Scientist: This site mixes acidic and basic side chains with small greasy patches, across helices and loops. How does a binder cover the nonpolar parts without stranding a charge? The target is a winged helix-turn-helix domain-containing protein from Chloroflexia, and the binder is a nanobody, numbered sequentially along its chain.

Target: MARARAFDDEHQPASIAAATQSQTRWTDDEDAVLIERHDAHAYVLARELRRTLYSVRHRRDRLRRRGLLP

Starting binder: QVQLVESGGGLVQAGGSLRLSCTASGRTSSIAASAWFRQAPGKEREFLATVNWGNGRTYYMDSVKGRFTISRDKGKNTVYLQMDSLKPEDTAVYYCTARLVDSPGKIYWGQGTQVTVSS

A model of the two together, with the target as the first chain:
Amino acid sequence: MARARAFDDEHQPASIAAATQSQTRWTDDEDAVLIERHDAHAYVLARELRRTLYSVRHRRDRLRRRGLLP
Amino acid sequence: QVQLVESGGGLVQAGGSLRLSCTASGRTSSIAASAWFRQAPGKEREFLATVNWGNGRTYYMDSVKGRFTISRDKGKNTVYLQMDSLKPEDTAVYYCTARLVDSPGKIYWGQGTQVTVSS
Repeated sequence: MARARAFDDEHQPASIAAATQSQTRWTDDEDAVLIERHDAHAYVLARELRRTLYSVRHRRDRLRRRGLLP
Repeated sequence: QVQLVESGGGLVQAGGSLRLSCTASGRTSSIAASAWFRQAPGKEREFLATVNWGNGRTYYMDSVKGRFTISRDKGKNTVYLQMDSLKPEDTAVYYCTARLVDSPGKIYWGQGTQVTVSS
């Protein structure tokens, strides 16, 4: 049944709208926050950093592949 | 804003120990977490360990787990890194950091302290 997906679809636009720096490059300080908070939920970090959920997930994956994030 | 000052670095023989201190001033009541990083010449900055300021929970990278211990003393506004069983590859500039509750995207950095481990 698609009711759970409808909730997610309803909230996606708000997540994107709240990402006021979605096109800016990631800074060294932001990377350090992701690394220090490696076990925080990506959605929490996205809201705090004003980035999209996908951008946070992708950046964490890149840091992990470089061996900088657990 | 917060200022951080590291101390305790120096020259030590392999197998020895050092204790680094990082004392915070300024908006210290707002500190959420502190961490230690290090950077050796020609290498990327490496995360080592973090401590939650409120509850004292810690995390360590595998490269230092079992040899390094991070801790904090809220009364002295100080975070520590106890480094035991030191190896020449631990030679680096060590940096402490602080993240404030009300500025989640910002990290404050100390100036760094040199640790040199001779064989």

Colleague: The structures and outcomes we discuss are all computed predictions about the interface, not measurements. The baseline is the best design so far, and each step makes a mutation in it.

Scientist: The binder's Gly105, in CDR3, only grazes the target's Val33 and Leu49. How would binding shift with G105T?

Colleague: It would probably not shift. Thr105 rests against the target's Glu48 and Leu49, and the binder's Phe37 picks up the target's Ile35, but without a net gain. The baseline keeps glycine.

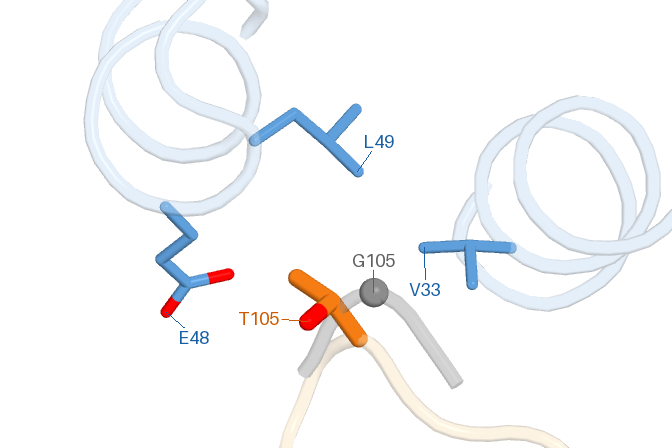
G105T near the target's Val33, Glu48 and Leu49, with the old side chain gray, the new one orange and target residues blue. The close-ups each come from a single predicted structure, whose polar contacts are dashed; the text counts only contacts that most of the models share.

Scientist: Thr50, in CDR2, hydrogen-bonds to the target's Glu36. Is T50S worth it?

Colleague: Not for binding; no change is expected. Serine keeps a hydroxyl but makes no lasting contact, which suggests that hydrogen bond contributes little. Threonine stays.

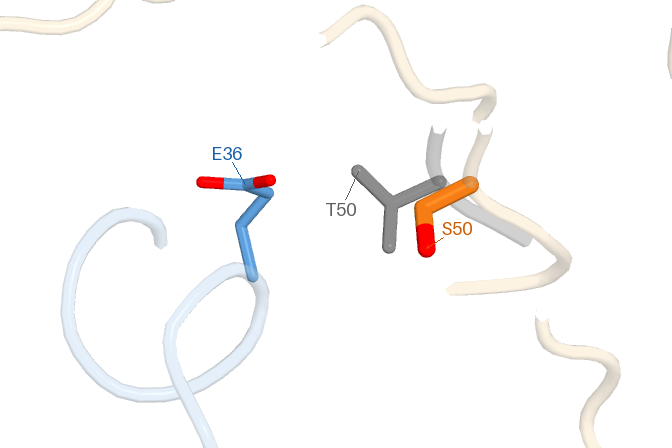
T50S beside the target's Glu36.

Scientist: Lys106, in CDR3, just brushes the target's Val33. Is it correct that K106I outperforms the baseline?

Colleague: No, it is predicted to underperform, and the binder has no reliable placement. So faint a contact doesn't explain the loss, though a branched, greasy residue might disturb the loop.

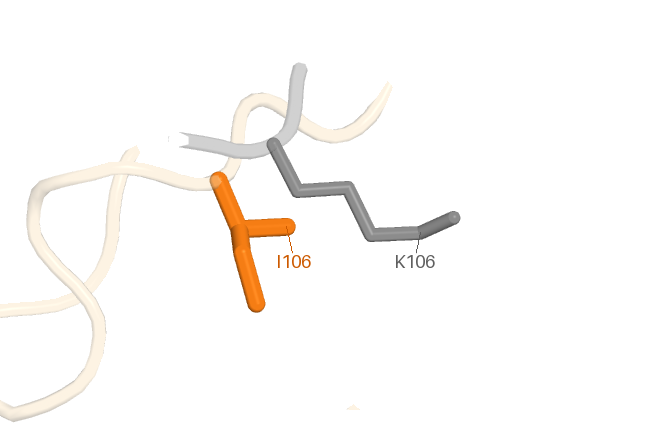
K106I, with no target residue close enough to be drawn.

Scientist: Pro104, also in CDR3, lies against the target's Glu48. Does P104R reduce affinity?

Colleague: Yes, predicted affinity drops sharply, and no trustworthy binding arrangement emerges. Arginine beside glutamate looks attractive, but proline restricts the backbone and may hold the loop in shape.

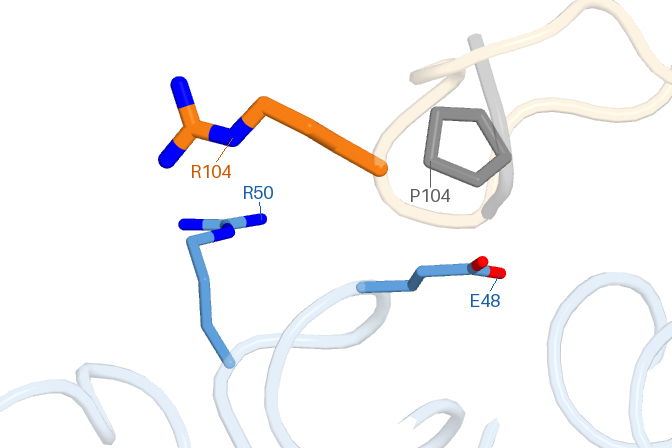
P104R with the target's Glu48 and Arg50.

Scientist: The binder's Arg99, in CDR3, forms a salt bridge with the target's Glu36 and leans on its Arg37, despite their like charges. Predict the consequence of R99K.

Colleague: Probably much weaker engagement, with the docking left uncertain. Lysine keeps the charge, so I infer that arginine's reach or its flat guanidinium group matters, perhaps for bonding to Glu36 while lying against Arg37.

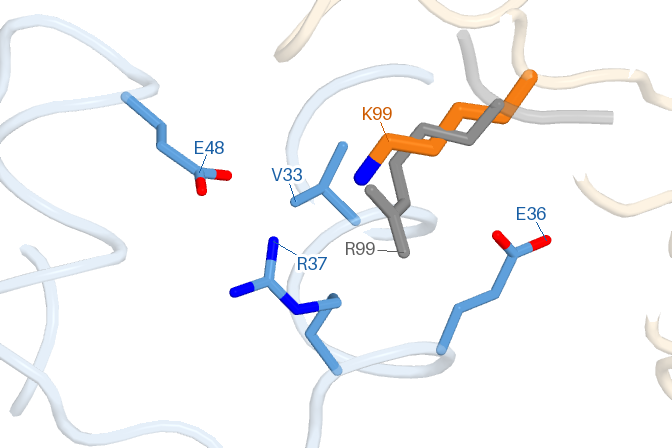
R99K among the target's Val33, Glu36, Arg37 and Glu48.

Scientist: Back to Pro104 and its contact with the target's Glu48. How would binding shift with P104K?

Colleague: It would likely weaken a great deal, again without a dependable placement. Both long, positive replacements fare badly, consistent with a need for proline's compact, rigid ring.

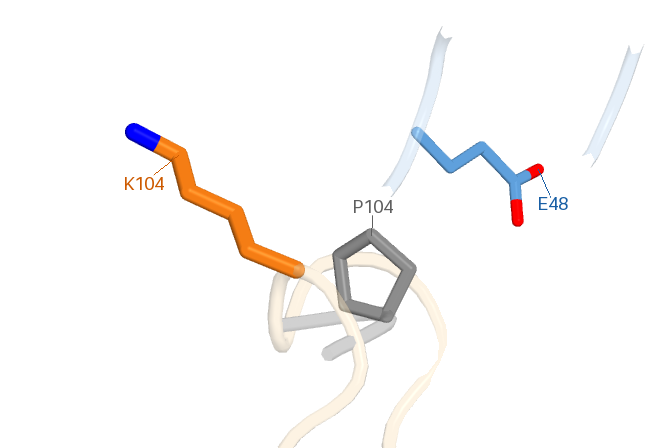
P104K laid onto the earlier design's pose, beside the target's Glu48.

Scientist: I'm thinking about R99W, replacing the arginine that meets the target's Glu36 and Arg37. Worth it?

Colleague: Probably not; binding is predicted to fall steeply, and the complex is poorly defined. Tryptophan offers a flat face but cannot form the salt bridge, and it may be too bulky.

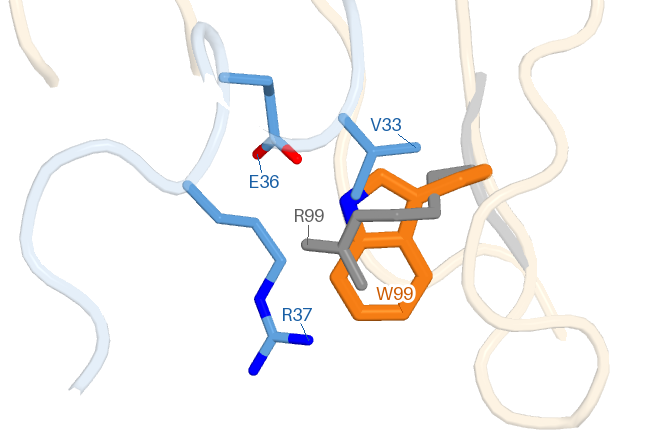
R99W laid onto the earlier design's pose, near the target's Val33, Glu36 and Arg37.

Scientist: Ile107, in CDR3, covers the target's Ala32 and Val33. Would I be right that I107S beats the baseline?

Colleague: No, it is predicted to do far worse, with no convincing fit. A small, polar serine would presumably leave that nonpolar stretch of helix uncovered.

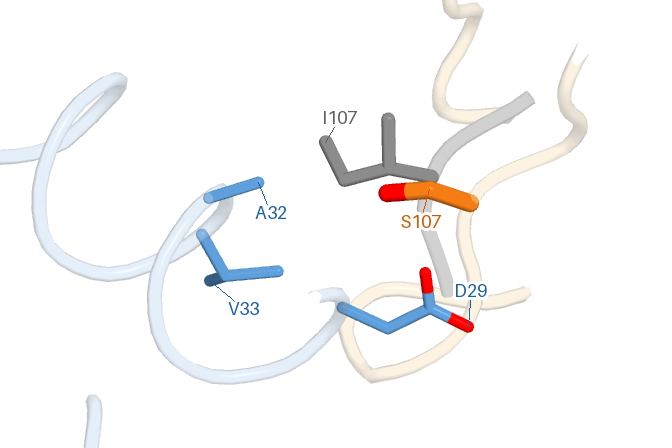
I107S facing the target's Asp29, Ala32 and Val33.

Scientist: The binder's Arg57, in CDR2, has no consistent contact with the target. Does R57F reduce affinity?

Colleague: Yes, computed affinity decreases greatly, and the binder's position becomes unclear. Direct contacts don't account for that. Losing a longer-range attraction to the site's acidic residues is one possibility.

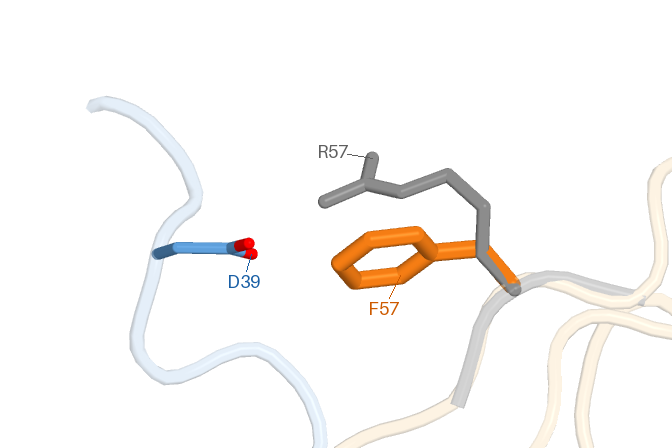
R57F laid onto the earlier design's pose, near the target's Asp39.

Scientist: What do you predict for R99M, at the arginine paired with the target's Glu36 and adjoining its Arg37?

Colleague: Probably far weaker engagement, with no settled arrangement. Methionine is long and flexible, but uncharged. Together with lysine and tryptophan, it suggests that charge, flatness or length alone cannot substitute for arginine. The baseline is still the starting design.

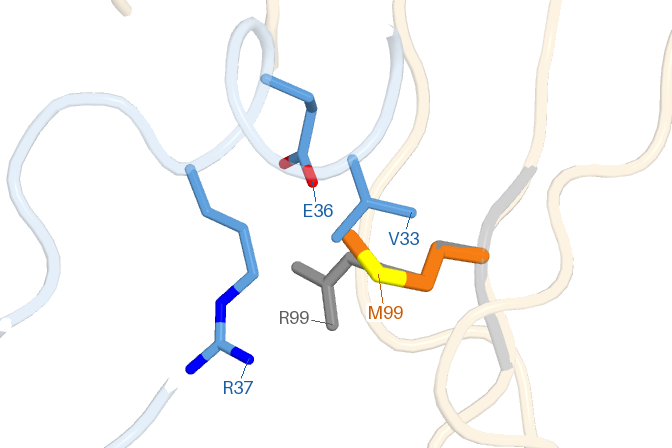
R99M laid onto the earlier design's pose, with the target's Val33, Glu36 and Arg37.

Scientist: Tyr59, in CDR2, sits against the target's His38 and Pro70. How would binding respond to Y59W?

Colleague: It would probably stay about level. Tryptophan meets the same residues, so a larger aromatic ring seems to fit without adding anything. Tyrosine stays.

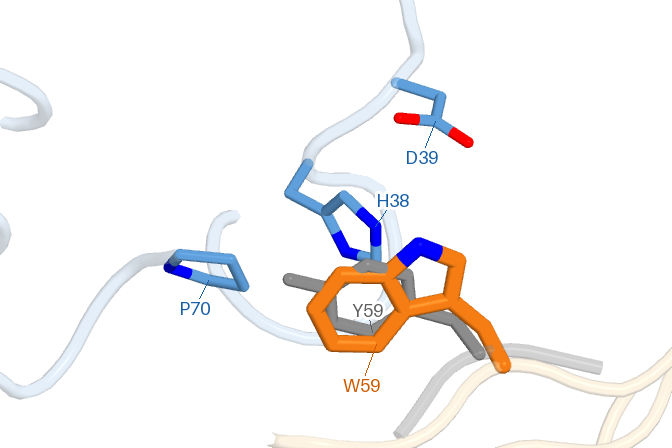
Y59W near the target's His38, Asp39 and Pro70.

Scientist: Gly105 still skims the target's Val33 and Leu49. Is G105Y worth making?

Colleague: Probably not; binding is predicted to fall, and the placement is unreliable. Since threonine is tolerated, glycine's flexibility seems dispensable, and the likelier trouble is tyrosine's size.

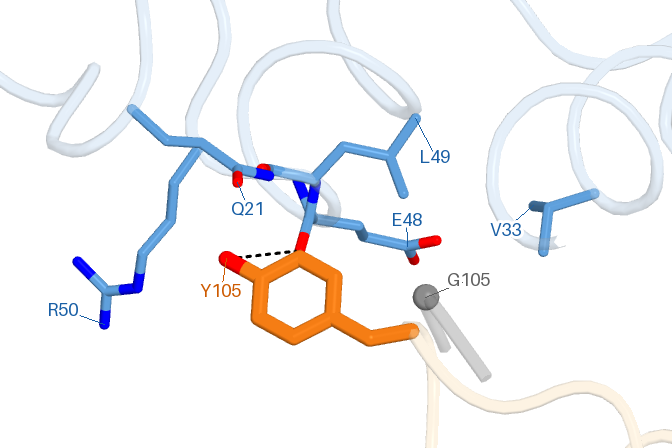
G105Y among the target's Gln21, Val33, Glu48, Leu49 and Arg50.

Scientist: The binder's Ala33, in CDR1, scarcely reaches the target's Glu36. Is it correct that A33K outperforms the baseline?

Colleague: Correct, according to the prediction. Lys33 lies along Glu36, the binder's Arg99 now presses against that glutamate too, and its Phe37 gains contact with the target's Ile35. A longer, positive side chain plausibly suits this acidic spot. A33K enters the baseline.

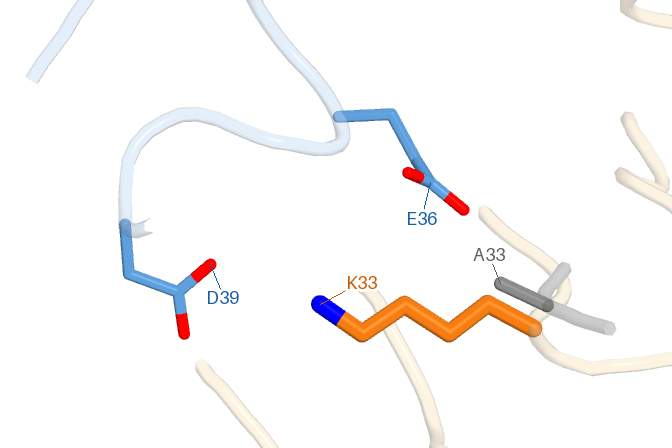
A33K with the target's Glu36 and Asp39.

Scientist: In this baseline, Thr50 makes only glancing contact with the target's Glu36. Does T50H reduce affinity?

Colleague: No, predicted affinity increases. His50 hydrogen-bonds to the target's His38, probably reaching a partner that threonine and serine are too short to engage. T50H is carried forward with A33K.

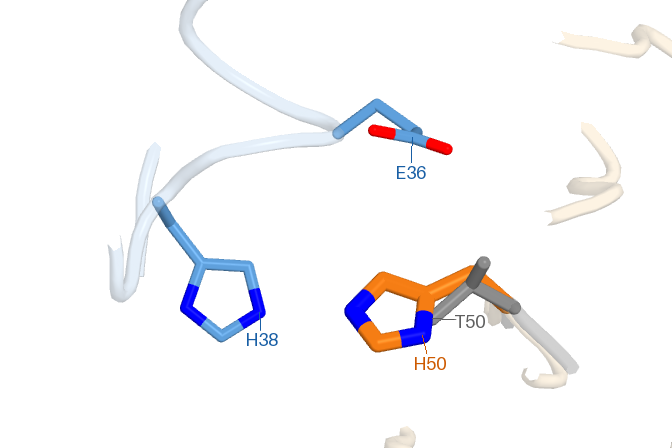
T50H near the target's Glu36 and His38.

Scientist: Ile107 now rests on the target's Asp29, Ala32 and Val33. Predict the consequence of I107A.

Colleague: Probably much weaker engagement, and no credible docking. Alanine is nonpolar yet fares badly, as serine does, so the likely shared problem is the loss of isoleucine's hydrophobic bulk.

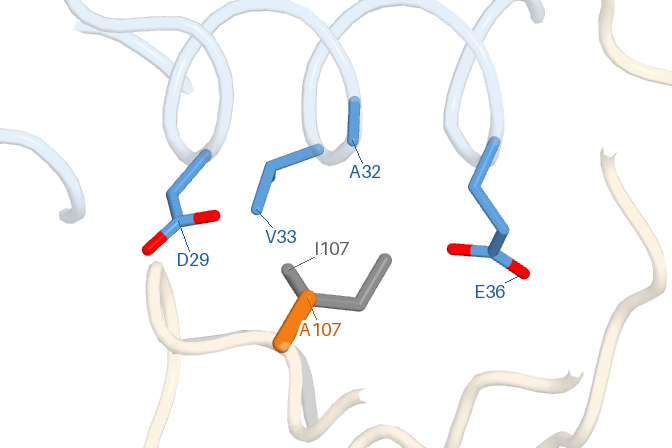
I107A facing the target's Asp29, Ala32, Val33 and Glu36.

Scientist: Tyr59 still contacts the target's His38 and Pro70. How would binding shift with Y59R?

Colleague: It would likely weaken severely. Yet arginine keeps those neighbors and adds a salt bridge to the target's Asp39, while the binder's Phe47 and Met61 pick up the target's Pro70 and Leu69, respectively. The contacts don't explain the drop. Perhaps an aromatic ring fits better, and the ion pair cannot repay the cost of shedding water.

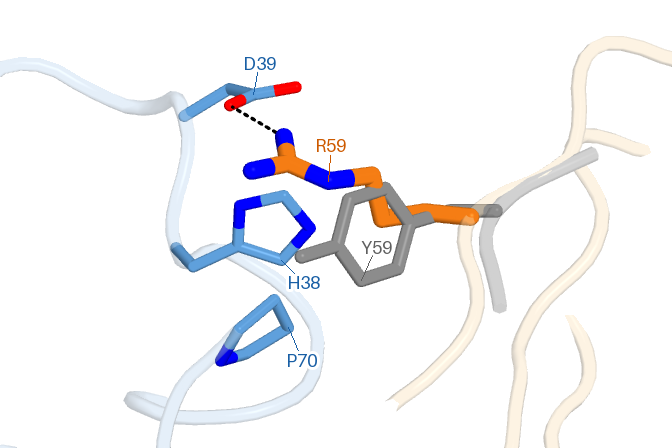
Y59R with the target's His38, Asp39 and Pro70.

Scientist: What about Y59V, replacing that same ring against the target's His38 and Pro70? Worth it?

Colleague: Probably not; weaker binding is predicted. Valine keeps Pro70 but loses His38. The binder's Phe47 gains Pro70 and its Met61 gains the target's Leu68 and Leu69, apparently without making up for the missing ring.

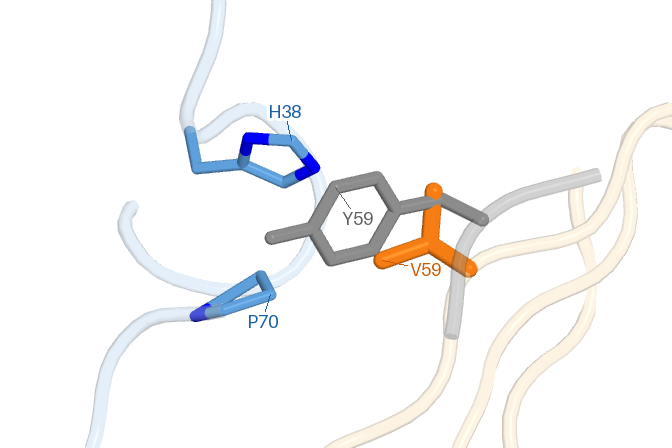
Y59V beside the target's His38 and Pro70.

Scientist: With Lys33 and His50 in the binder, Gly105 lightly touches the target's Val33, Glu48 and Leu49. Is it correct that G105T outperforms this baseline?

Colleague: Correct; here it is predicted to bind better. Thr105 settles against Glu48 and Leu49, and the backbone of the binder's Pro104 gains a hydrogen bond to the target's Arg37. Meanwhile, the binder's Phe37 loses the target's Ala32, and its Trp109 loses a hydrogen bond to Asp29.

The same mutation is neutral in the starting design, so Lys33 and His50 may, singly or together, seat the binder where threonine becomes useful. G105T joins the baseline.

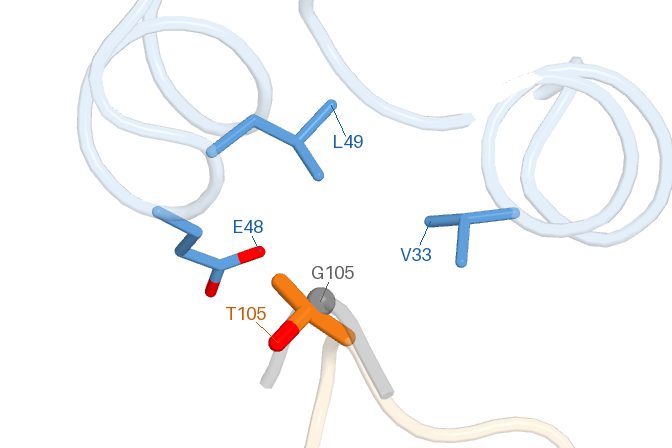
G105T in the updated baseline, near the target's Val33, Glu48 and Leu49.

Scientist: Tyr59 remains against the target's His38 and Pro70. Does Y59F reduce affinity?

Colleague: No, predicted affinity seems steady. Phenylalanine keeps both contacts, suggesting that the ring matters and the hydroxyl is dispensable. That agrees with tryptophan being tolerated while valine and arginine lose ground. The baseline retains tyrosine.

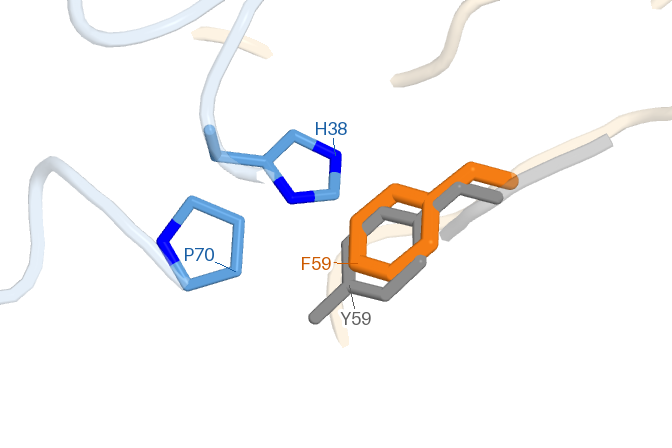
Y59F against the target's His38 and Pro70.

Scientist: Which design comes out best overall?

Colleague: The one carrying A33K, T50H and G105T. It is predicted to bind far better than the starting design, though confidence in its interface is only moderate.

Final binder: QVQLVESGGGLVQAGGSLRLSCTASGRTSSIAKSAWFRQAPGKEREFLAHVNWGNGRTYYMDSVKGRFTISRDKGKNTVYLQMDSLKPEDTAVYYCTARLVDSPTKIYWGQGTQVTVSS

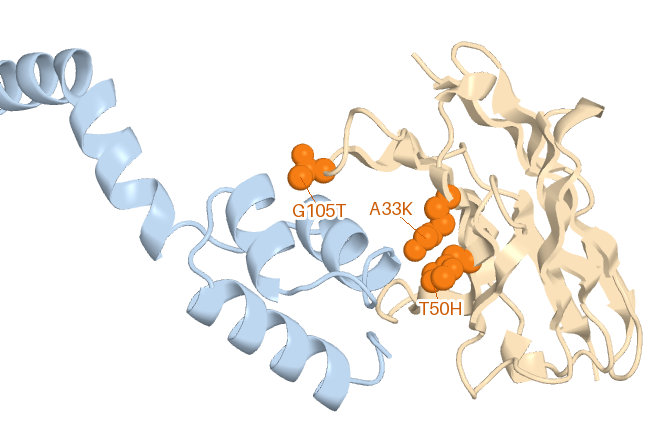
The whole final complex, with the target pale blue, the binder pale orange and the side chains that differ from the start as orange spheres.

Scientist: So what does this target want from a binder?

Colleague: The predictions favor positive and polar groups around the target's Glu36 to Asp39. The binder's Arg99 pairs with Glu36, and no replacement tried serves as well. In the final model, Lys33 lies along Glu36, hydrogen-bonds to its backbone and forms a salt bridge with Asp39, while His50 bonds to His38.

They also favor nonpolar cover of the right size: a bulky hydrophobe like Ile107 over the target's Ala32 and Val33, and an aromatic ring at binder position 59 against His38 and Pro70. Beside the target's Glu48 and Leu49, they prefer Pro104 and, once Lys33 and His50 are present, a modest side chain like Thr105.

The binder's framework contributes too, though no step tests it. Phe37 and Phe47 meet the target's Ile35, Phe47 and Met61 meet Pro70, Trp109 covers Ala32, and Glu44 pairs with Arg66.

Scientist: And what should I avoid?

Colleague: The predictions argue against shrinking the binder's Ile107, crowding position 105 with a large ring, or swapping Arg57 or Lys106 for a hydrophobe just because they make little contact. They also discourage placing a positive charge wherever an acid is near. Lysine helps at binder position 33, but giving up Pro104 or Tyr59 for a charge is predicted to cost a great deal.